# A nanobody against single-stranded DNA-binding protein

Single-stranded DNA-binding protein coats and protects exposed DNA strands. The site studied here comprised a helical region, a short strand and the adjoining loop.

Target sequence: MKTITVAGNIGKDAVTRTTQGGDKVTSWTVAVEERAGQEKRTIWFDCSLWGKRGEALAQYLTKGGRVAVSGDLSTREHEGRTYLTVRADQVTLLGGSQQTGGARASGAPAGGAPSNAPTFDDDIPFAPCVML

Starting nanobody: QVKLQESGGGLVQPGGSLRLSCASSVPISRFTIMGWYRQAPGKQRELVAGIPQAGATVYADSVKGRFTISRDDAKNTVFLQMNSLTTEDTAVYYCNALRLLGDDVYDYWGQGTQVTVSS

Computed backbone of the complex, before any changes:
């Protein structure tokens, strides 16, 4: 069992789709900044929330918003790249554009501070993990 | 049974303000998110603002800086303060409550309150 909790910024608006099996899955990305020595890195997590819960929350999972996600951590390989995936069990909205203190919205771009940090794209294939 | 009742709608001139209320028949602490949606004639219903039980509020881009959602758990009520109204804000405003229980989703709607912005 692999359980992770991450908190970060949503990279793109969440999208709900129906799999070939008829199941609903809602997907979004979360950017988490970390320091590695003297460098800053953005770690991207491909998050999914299955079923009606994901569909109901999708309108609240918008680009630039802040979110905490806990769930099952896994990896997915595609074209020689490794993607970190989280099948969400719990999602908590942390806020975004309506911050009273303004600490997260200090003018830095959502999803990372360095301009050389990778930005996740909708064109990157994301296959939901079929669990259970 | 959960019932949501909106109030505070009406006719207001451009630039004016209204405060909508949504009273719940049950404690609002039981809902994962409460929010306001609106539907203008001939358009799809859209999210205006959401207030989760835990976490920060969410707003549609079209209302940011003008609208404020808030809650009073003691009164089982969610509010929408609407300032600097324009004719584009004319719509029926619906209160919504969402409760997530395991894999189950419970979605509750009020009957709506009309907001008309007209000179």
């Amino acid at each position: 069992m692999k359980t992770i909790t991450v908190a970060g910024n949503i990279g793109k608006d969440a999208v709900t789709r129906t799999t070939q099996g008829g199941d609903k899955v809602t997907s979004w990305t979360v950017a988490v900044e970390e320091r590695a020595g003297q460098e800053k890195r953005t770690i991207w997590f491909d998050c999914s929330l299955w079923g009606k819960r994901g569909e109901a929350l999708a309108q609240y999972l918008t680009k630039g918003g802040r979110v905490a996600v806990s769930g099952d951590l896994s990896t997915r390989e595609h074209e020689g790249r490794t993607y970190l995936t989280v099948r969400a069990d719990q999602v908590t909205l942390l806020g975004g554009s309506q911050q009273t203190g303004g600490a997260r919205a200090s003018g830095a771009p959502a999803g990372g501070a360095p301009s050389n940090a990778p930005t996740f794209d909708d064109d990157i294939p994301f296959a939901p993990c079929v669990m259970l | 049974q959960v019932k949501l009742q909106e109030s505070g709608g009406g006719l207001v001139q451009p630039g004016g303000s209204l405060r909508l209320s949504c009273a719940s028949s049950v404690p609002i602490s039981r809902f994962t998110i409460m929010g306001w949606y609106r539907q203008a004639p001939g358009k799809q219903r859209e999210l205006v603002a959401g207030i989760p039980q835990a976490g920060a509020t969410v707003y549609a881009d079209s209302v940011k800086g003008r609208f404020t959602i808030s809650r009073d758990d003691a009164k089982n009520t969610v509010f929408l303060q609407m300032n600097s109204l324009t004719t584009e804000d004319t719509a029926v405003y619906y209160c919504n409550a969402l409760r997530l229980l395991g894999d189950d989703v419970y979605d509750y709607w009020g009957q709506g309150t009309q907001v008309t912005v007209s000179s």

Target K52, R53, A56, L57, Q59 and Y60 lay in helices, T92 and L93 in the strand, and L94 to G96 in the loop. Numbering is sequential along each chain, not by an antibody scheme. All structures and binding outcomes were computed, not measured. Each variant was made by mutating the parent, the best nanobody up to that point.

## CDR2 and the target strand

Variant 1 combined G50->R and G55->W, replacing glycines that grazed target Y60 and target L93 and L94, respectively. It was a poorer predicted binder. No reliable pose emerged, perhaps because the large side chains lacked room.

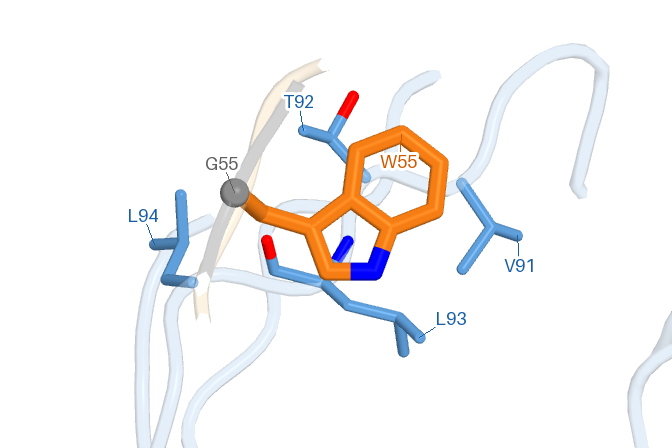
G55->W overlaid on the parent's pose near target T92, L93 and L94, with the old residue gray, the new orange and the target blue. In every panel, a dashed line is a polar contact in that particular model; the discussion ignores those that don't recur across predictions.

Variant 2 carried I33->E, G55->R and L98->F. Binder I33 had packed against target Y60 and binder L98 against target A56, while the glycine skirted the strand. The calculation disfavored this set and gave no dependable complex. Placing charges near hydrophobic surface may have contributed.

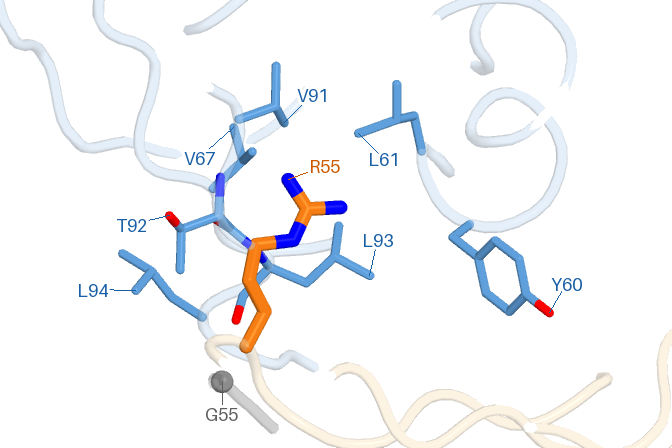
G55->R on the parent's pose, with target Y60, T92, L93 and L94.

Variant 3 introduced A56->Y, T57->S and L100->W. Binder A56 had shared a backbone hydrogen bond with target L93, the threonine had brushed target G95, and the leucine had rested on target L57. Predicted binding was about unchanged, and the parent stayed. In a shifted pose, the new tyrosine met target L94 and the tryptophan target R53 and L57, but binder Y37 lost its hydrogen bond to target Y60. Gains and losses may have cancelled.

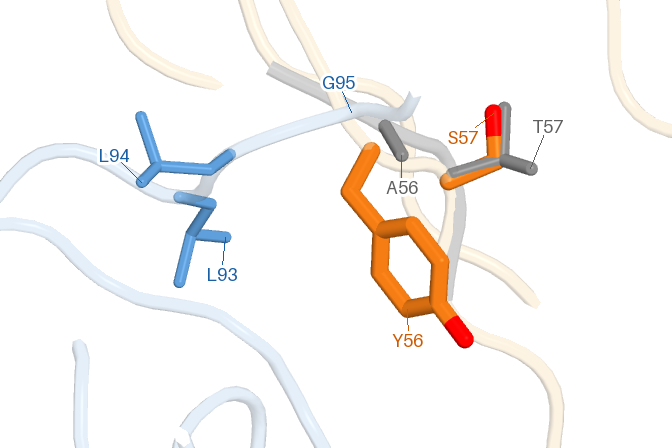
A56->Y and T57->S near target L93, L94 and G95, with the parent overlaid on the new pose.

Variant 4 paired T57->P, at the edge of target G95, with D107->S, which replaced a residue lacking stable target contact. The pair was computed to be favorable and was carried forward. The pose moved, but neither new residue engaged the target steadily, so their contacts did not explain the gain.

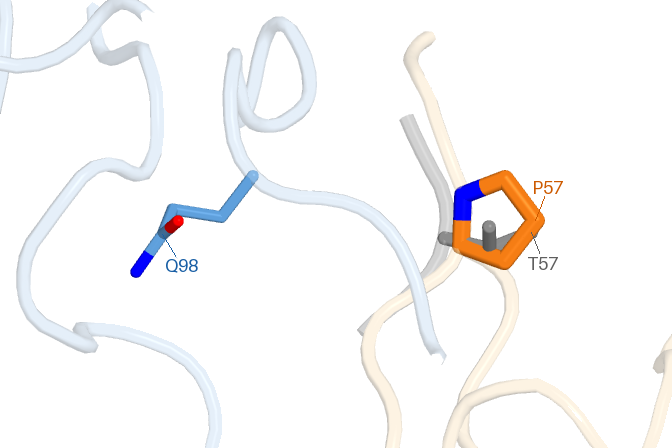
T57->P shown with target Q98.

In variant 5, G50->L and P52->W altered a light contact with target Y60 and a packing contact with target L93, while Y59->H changed a residue with no steady partner. The result was computed to be unfavorable. The complex could not be placed reliably, possibly because the larger residues crowded the interface.

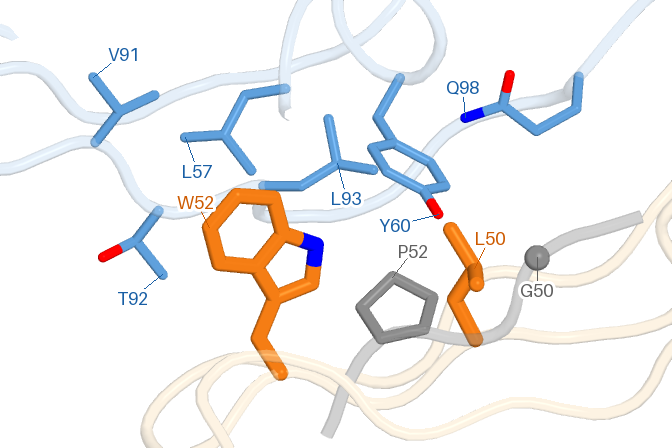
P52->W and G50->L near target L57, Y60 and L93.

## CDR1, CDR3 and the helical surface

Variant 6 brought together R30->I, A54->I and L100->F. The arginine had made no lasting contact, the alanine had grazed target L93, and the leucine had lain against target L57. Strongly favored by the calculation, it became the parent. Binder F100 covered target R53, A56 and L57, binder I54 brushed target T92, and binder I30 stayed free. Binder A56 switched its backbone bond from target L94 to L93 and packed against target L94; binder V58 met target L93, while binder Y37 lost a hydrogen bond to target Q59. An aromatic ring plausibly suited the helix's aliphatic surface, although no mutation was tested alone.

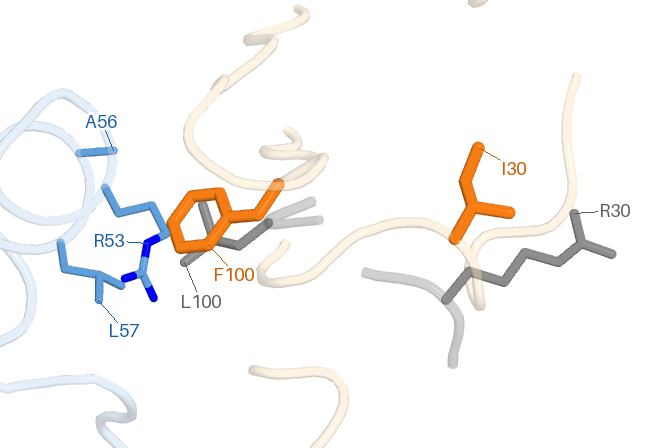
L100->F and R30->I, shown with target R53, A56 and L57.

Variant 7 contained I33->V, G35->P and I54->K. Binder I33 had spanned target L57 and Y60; the other two residues had lightly touched target Y60 and T92, respectively. It was a much poorer predicted binder. The pose shifted, and valine reached only target Y60. Hydrogen bonds to target Y60 and L93 disappeared, although binder D103 gained a salt bridge to target R53. The shorter side chain, or backbone strain from proline, may have unseated the binder.

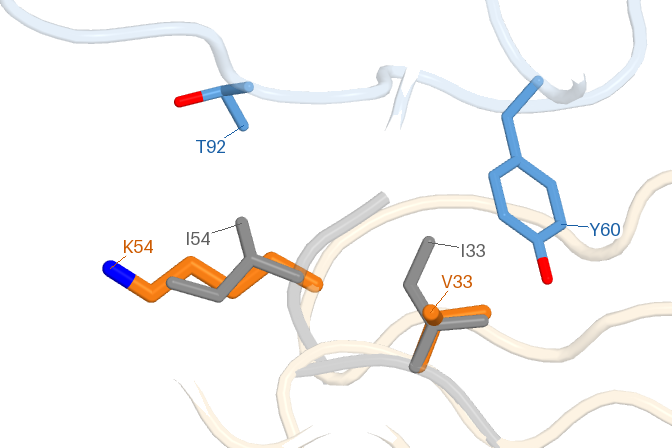
I33->V and I54->K near target Y60 and T92, with the parent overlaid on the new pose.

Variant 8 repeated I33->V alongside A56->S, whose alanine had bonded to target L93 and leaned on target L94. The calculation strongly disfavored it. Valine again missed target L57. Serine bonded to the backbone of target L94, binder P57 bonded to target G96, and binder V58 left target L93. The strand pairing had apparently slipped, and the same new salt bridge did not compensate.

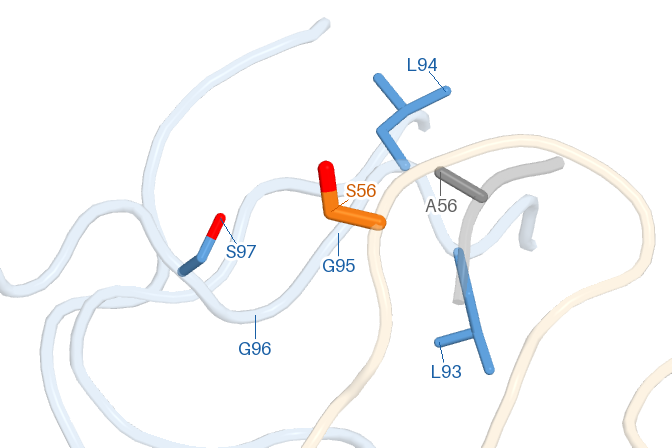
A56->S beside target L93 through S97.

Variant 9 combined I33->T, N96->S and F100->I. The isoleucine and phenylalanine had together covered target R53, A56, L57 and Y60, while the asparagine just reached target Y60. The combination was computed to be highly unfavorable. No trustworthy pose remained, conceivably because hydrophobic coverage of the helical surface shrank.

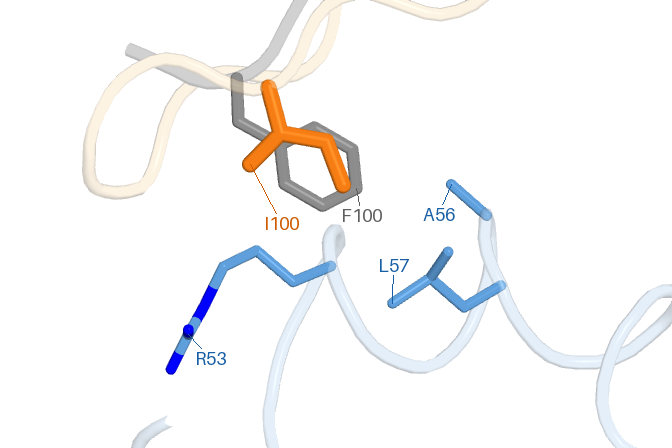
F100->I beside target R53, A56 and L57.

In variant 10, G35->R and P57->N changed marginal contacts with target Y60 and G95, and F100->V replaced the ring on the helix. This was a far poorer predicted binder, with no reliable pose. Crowding by arginine or loss of the ring could have been responsible.

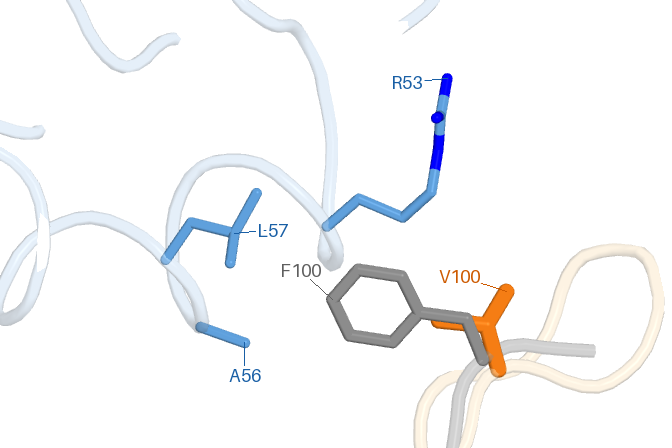
F100->V on the parent's pose, with target R53, A56 and L57.

Variant 11 made the mutations G35->S and G102->A at glycines that skimmed target Y60 and R53, respectively. The calculation was essentially neutral, and neither was kept. Serine hydrogen-bonded to and packed against target Y60, which binder V58 also reached, but binder L98 lost its packing with target A56. A small polar residue thus seemed tolerated at binder position 35.

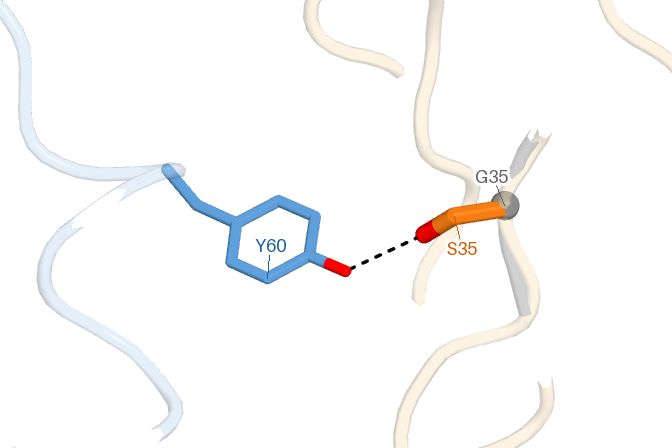
G35->S beside target Y60, with the parent overlaid on the new pose.

## The strand and helix at the flanks of the site

Variant 12 joined A56->G to V105->F. The alanine had engaged target L93 and L94, and the valine target K52, R53 and A56. The pair was strongly disfavored by the calculation. Glycine kept the backbone bond but lost the packing against target L94, while phenylalanine lost target R53. The ring may have fitted less well than the compact valine.

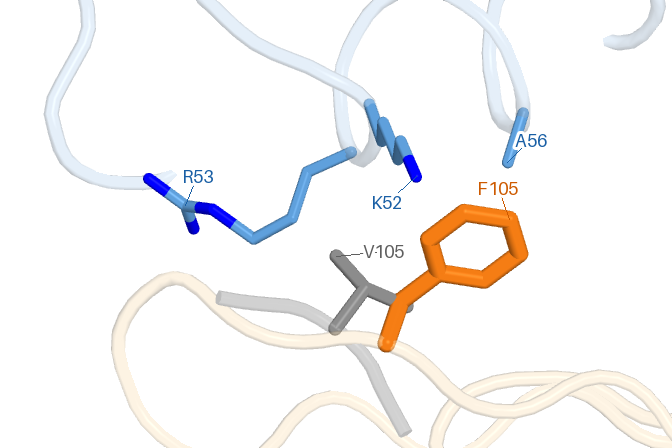
V105->F beside target K52, R53 and A56.

Variant 13 changed the same two residues through A56->F and V105->Y, and added I33->E where isoleucine had met target L57 and Y60. It was computed to be very unfavorable. No convincing complex formed; added bulk and a carboxylate facing hydrophobic surface were both plausible causes.

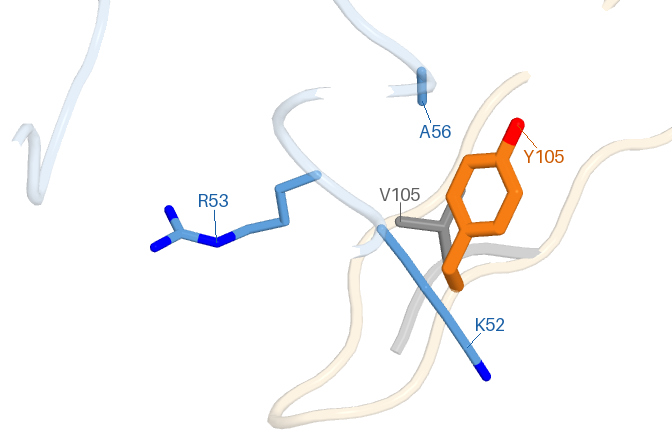
V105->Y on the parent's pose, with target K52, R53 and A56.

Variant 14 combined A56->G, opposite target L93 and L94, with Q53->R and L101->D at positions without steady target contacts. It was a better predicted binder and became the parent. Glycine retained the backbone bond to target L93, and neither charged residue found a stable partner, leaving the gain unexplained by contacts. The result suggested, without proving, that V105->F had been the main liability in variant 12.

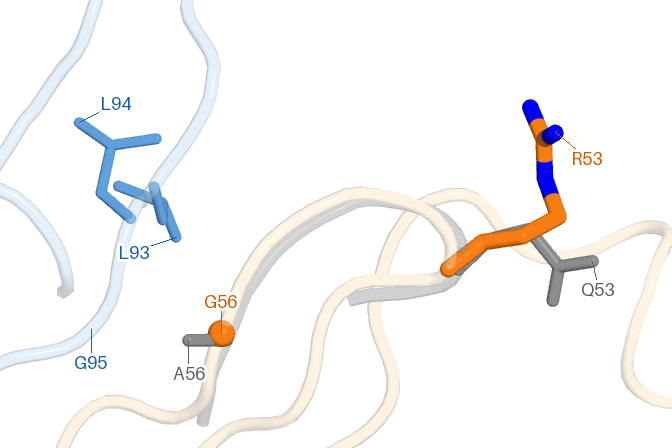
A56->G and Q53->R, shown with target L93, L94 and G95.

Variant 15 carried P52->K, V58->I and L98->P. The original proline had grazed target L93, the valine had packed against it, and the leucine had rested on target A56. The calculation heavily disfavored the set. No pose was dependable, perhaps because the new proline distorted CDR3 or the lysine disturbed packing at the strand.

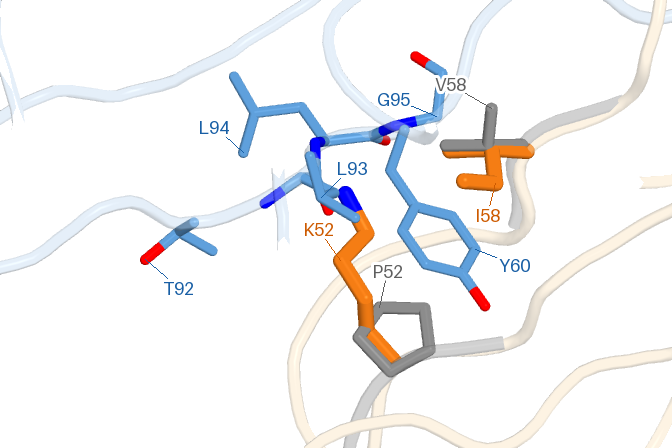
V58->I and P52->K on the parent's pose, near target Y60 and T92 through G95.

Variant 16 introduced G55->W, Y59->Q and G102->A. Binder G55 had brushed target T92 and L93, binder G102 had brushed target R53, and the tyrosine had no steady contact. Predicted binding was much poorer. Tryptophan packed against target T92 and L94, but the pose shifted and binder G56 lost its bond to target L93. As may have happened in variants 1 and 2, bulk at binder position 55 probably displaced the strand pairing.

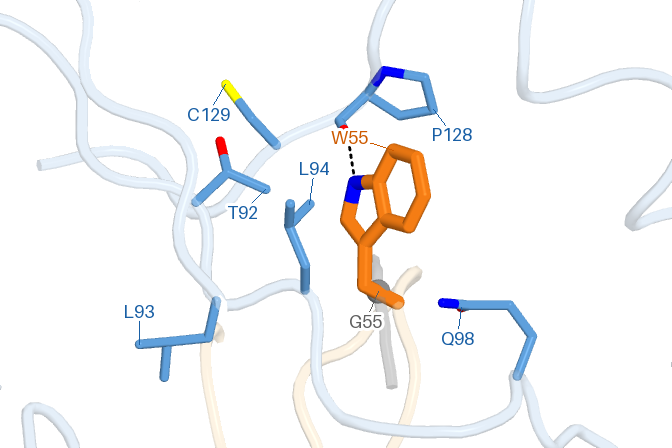
G55->W near target T92, L93 and L94, with the parent overlaid on the new pose.

Variant 17 combined I33->A, G56->R and F100->P, replacing residues that engaged target Y60, the backbone of target L93, and target R53, A56 and L57, respectively. It was computed to be strongly unfavorable and yielded no reliable pose, likely because several central contacts were altered at once.

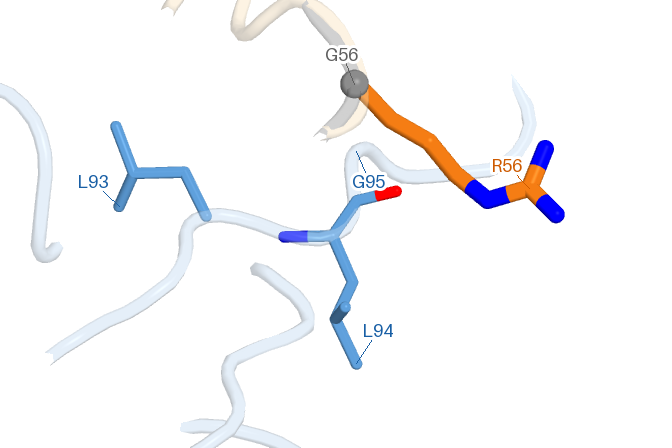
G56->R on the parent's pose, beside target L93, L94 and G95.

## The interface as a whole

Variant 14 was the best design, a far better predicted binder than the starting nanobody, with a confidently modelled interface. It carried R30->I, Q53->R, A54->I, A56->G, T57->P, L100->F, L101->D and D107->S.

Final nanobody: QVKLQESGGGLVQPGGSLRLSCASSVPISIFTIMGWYRQAPGKQRELVAGIPRIGGPVYADSVKGRFTISRDDAKNTVFLQMNSLTTEDTAVYYCNALRFDGDDVYSYWGQGTQVTVSS

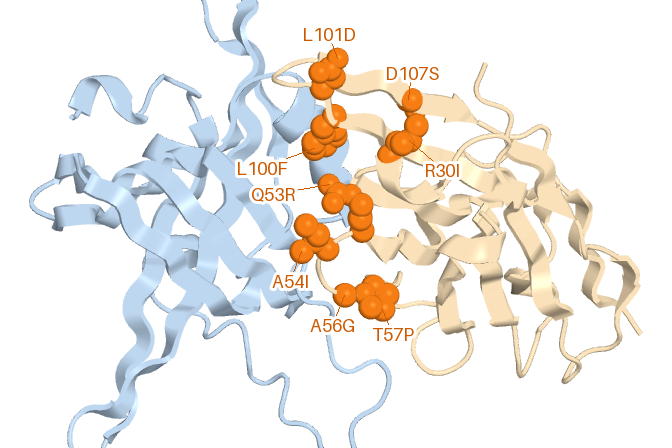
The final complex, with the target pale blue, the binder pale orange and side chains that differ from the start as orange spheres.

On the helical surface, the predictions favored closely fitted hydrophobic residues: binder F100 across target R53, A56 and L57, the compact binder V105 against target K52, R53 and A56, and binder L98 on target A56. Binder I33 and L47 packed against target Y60. Polar contacts completed this face, with binder Y37 hydrogen-bonding to target Q59 and Y60 and binder D104 forming a salt bridge with target K52.

At the strand, the predictions favored glycine or alanine at binder position 56, with its backbone bonded to target L93 and binder V58 packed on that same leucine.

The calculations argued against large residues at binder positions 50 and 55, proline or arginine at 35, smaller or polar residues at 33, aromatics at 105, and giving up the ring at 100. Because every variant carried more than one mutation, these preferences remain inferences. Overall, the modelled target preferred a binder that kept both the helical packing and the strand pairing over one that traded either for an extra hydrogen bond or salt bridge.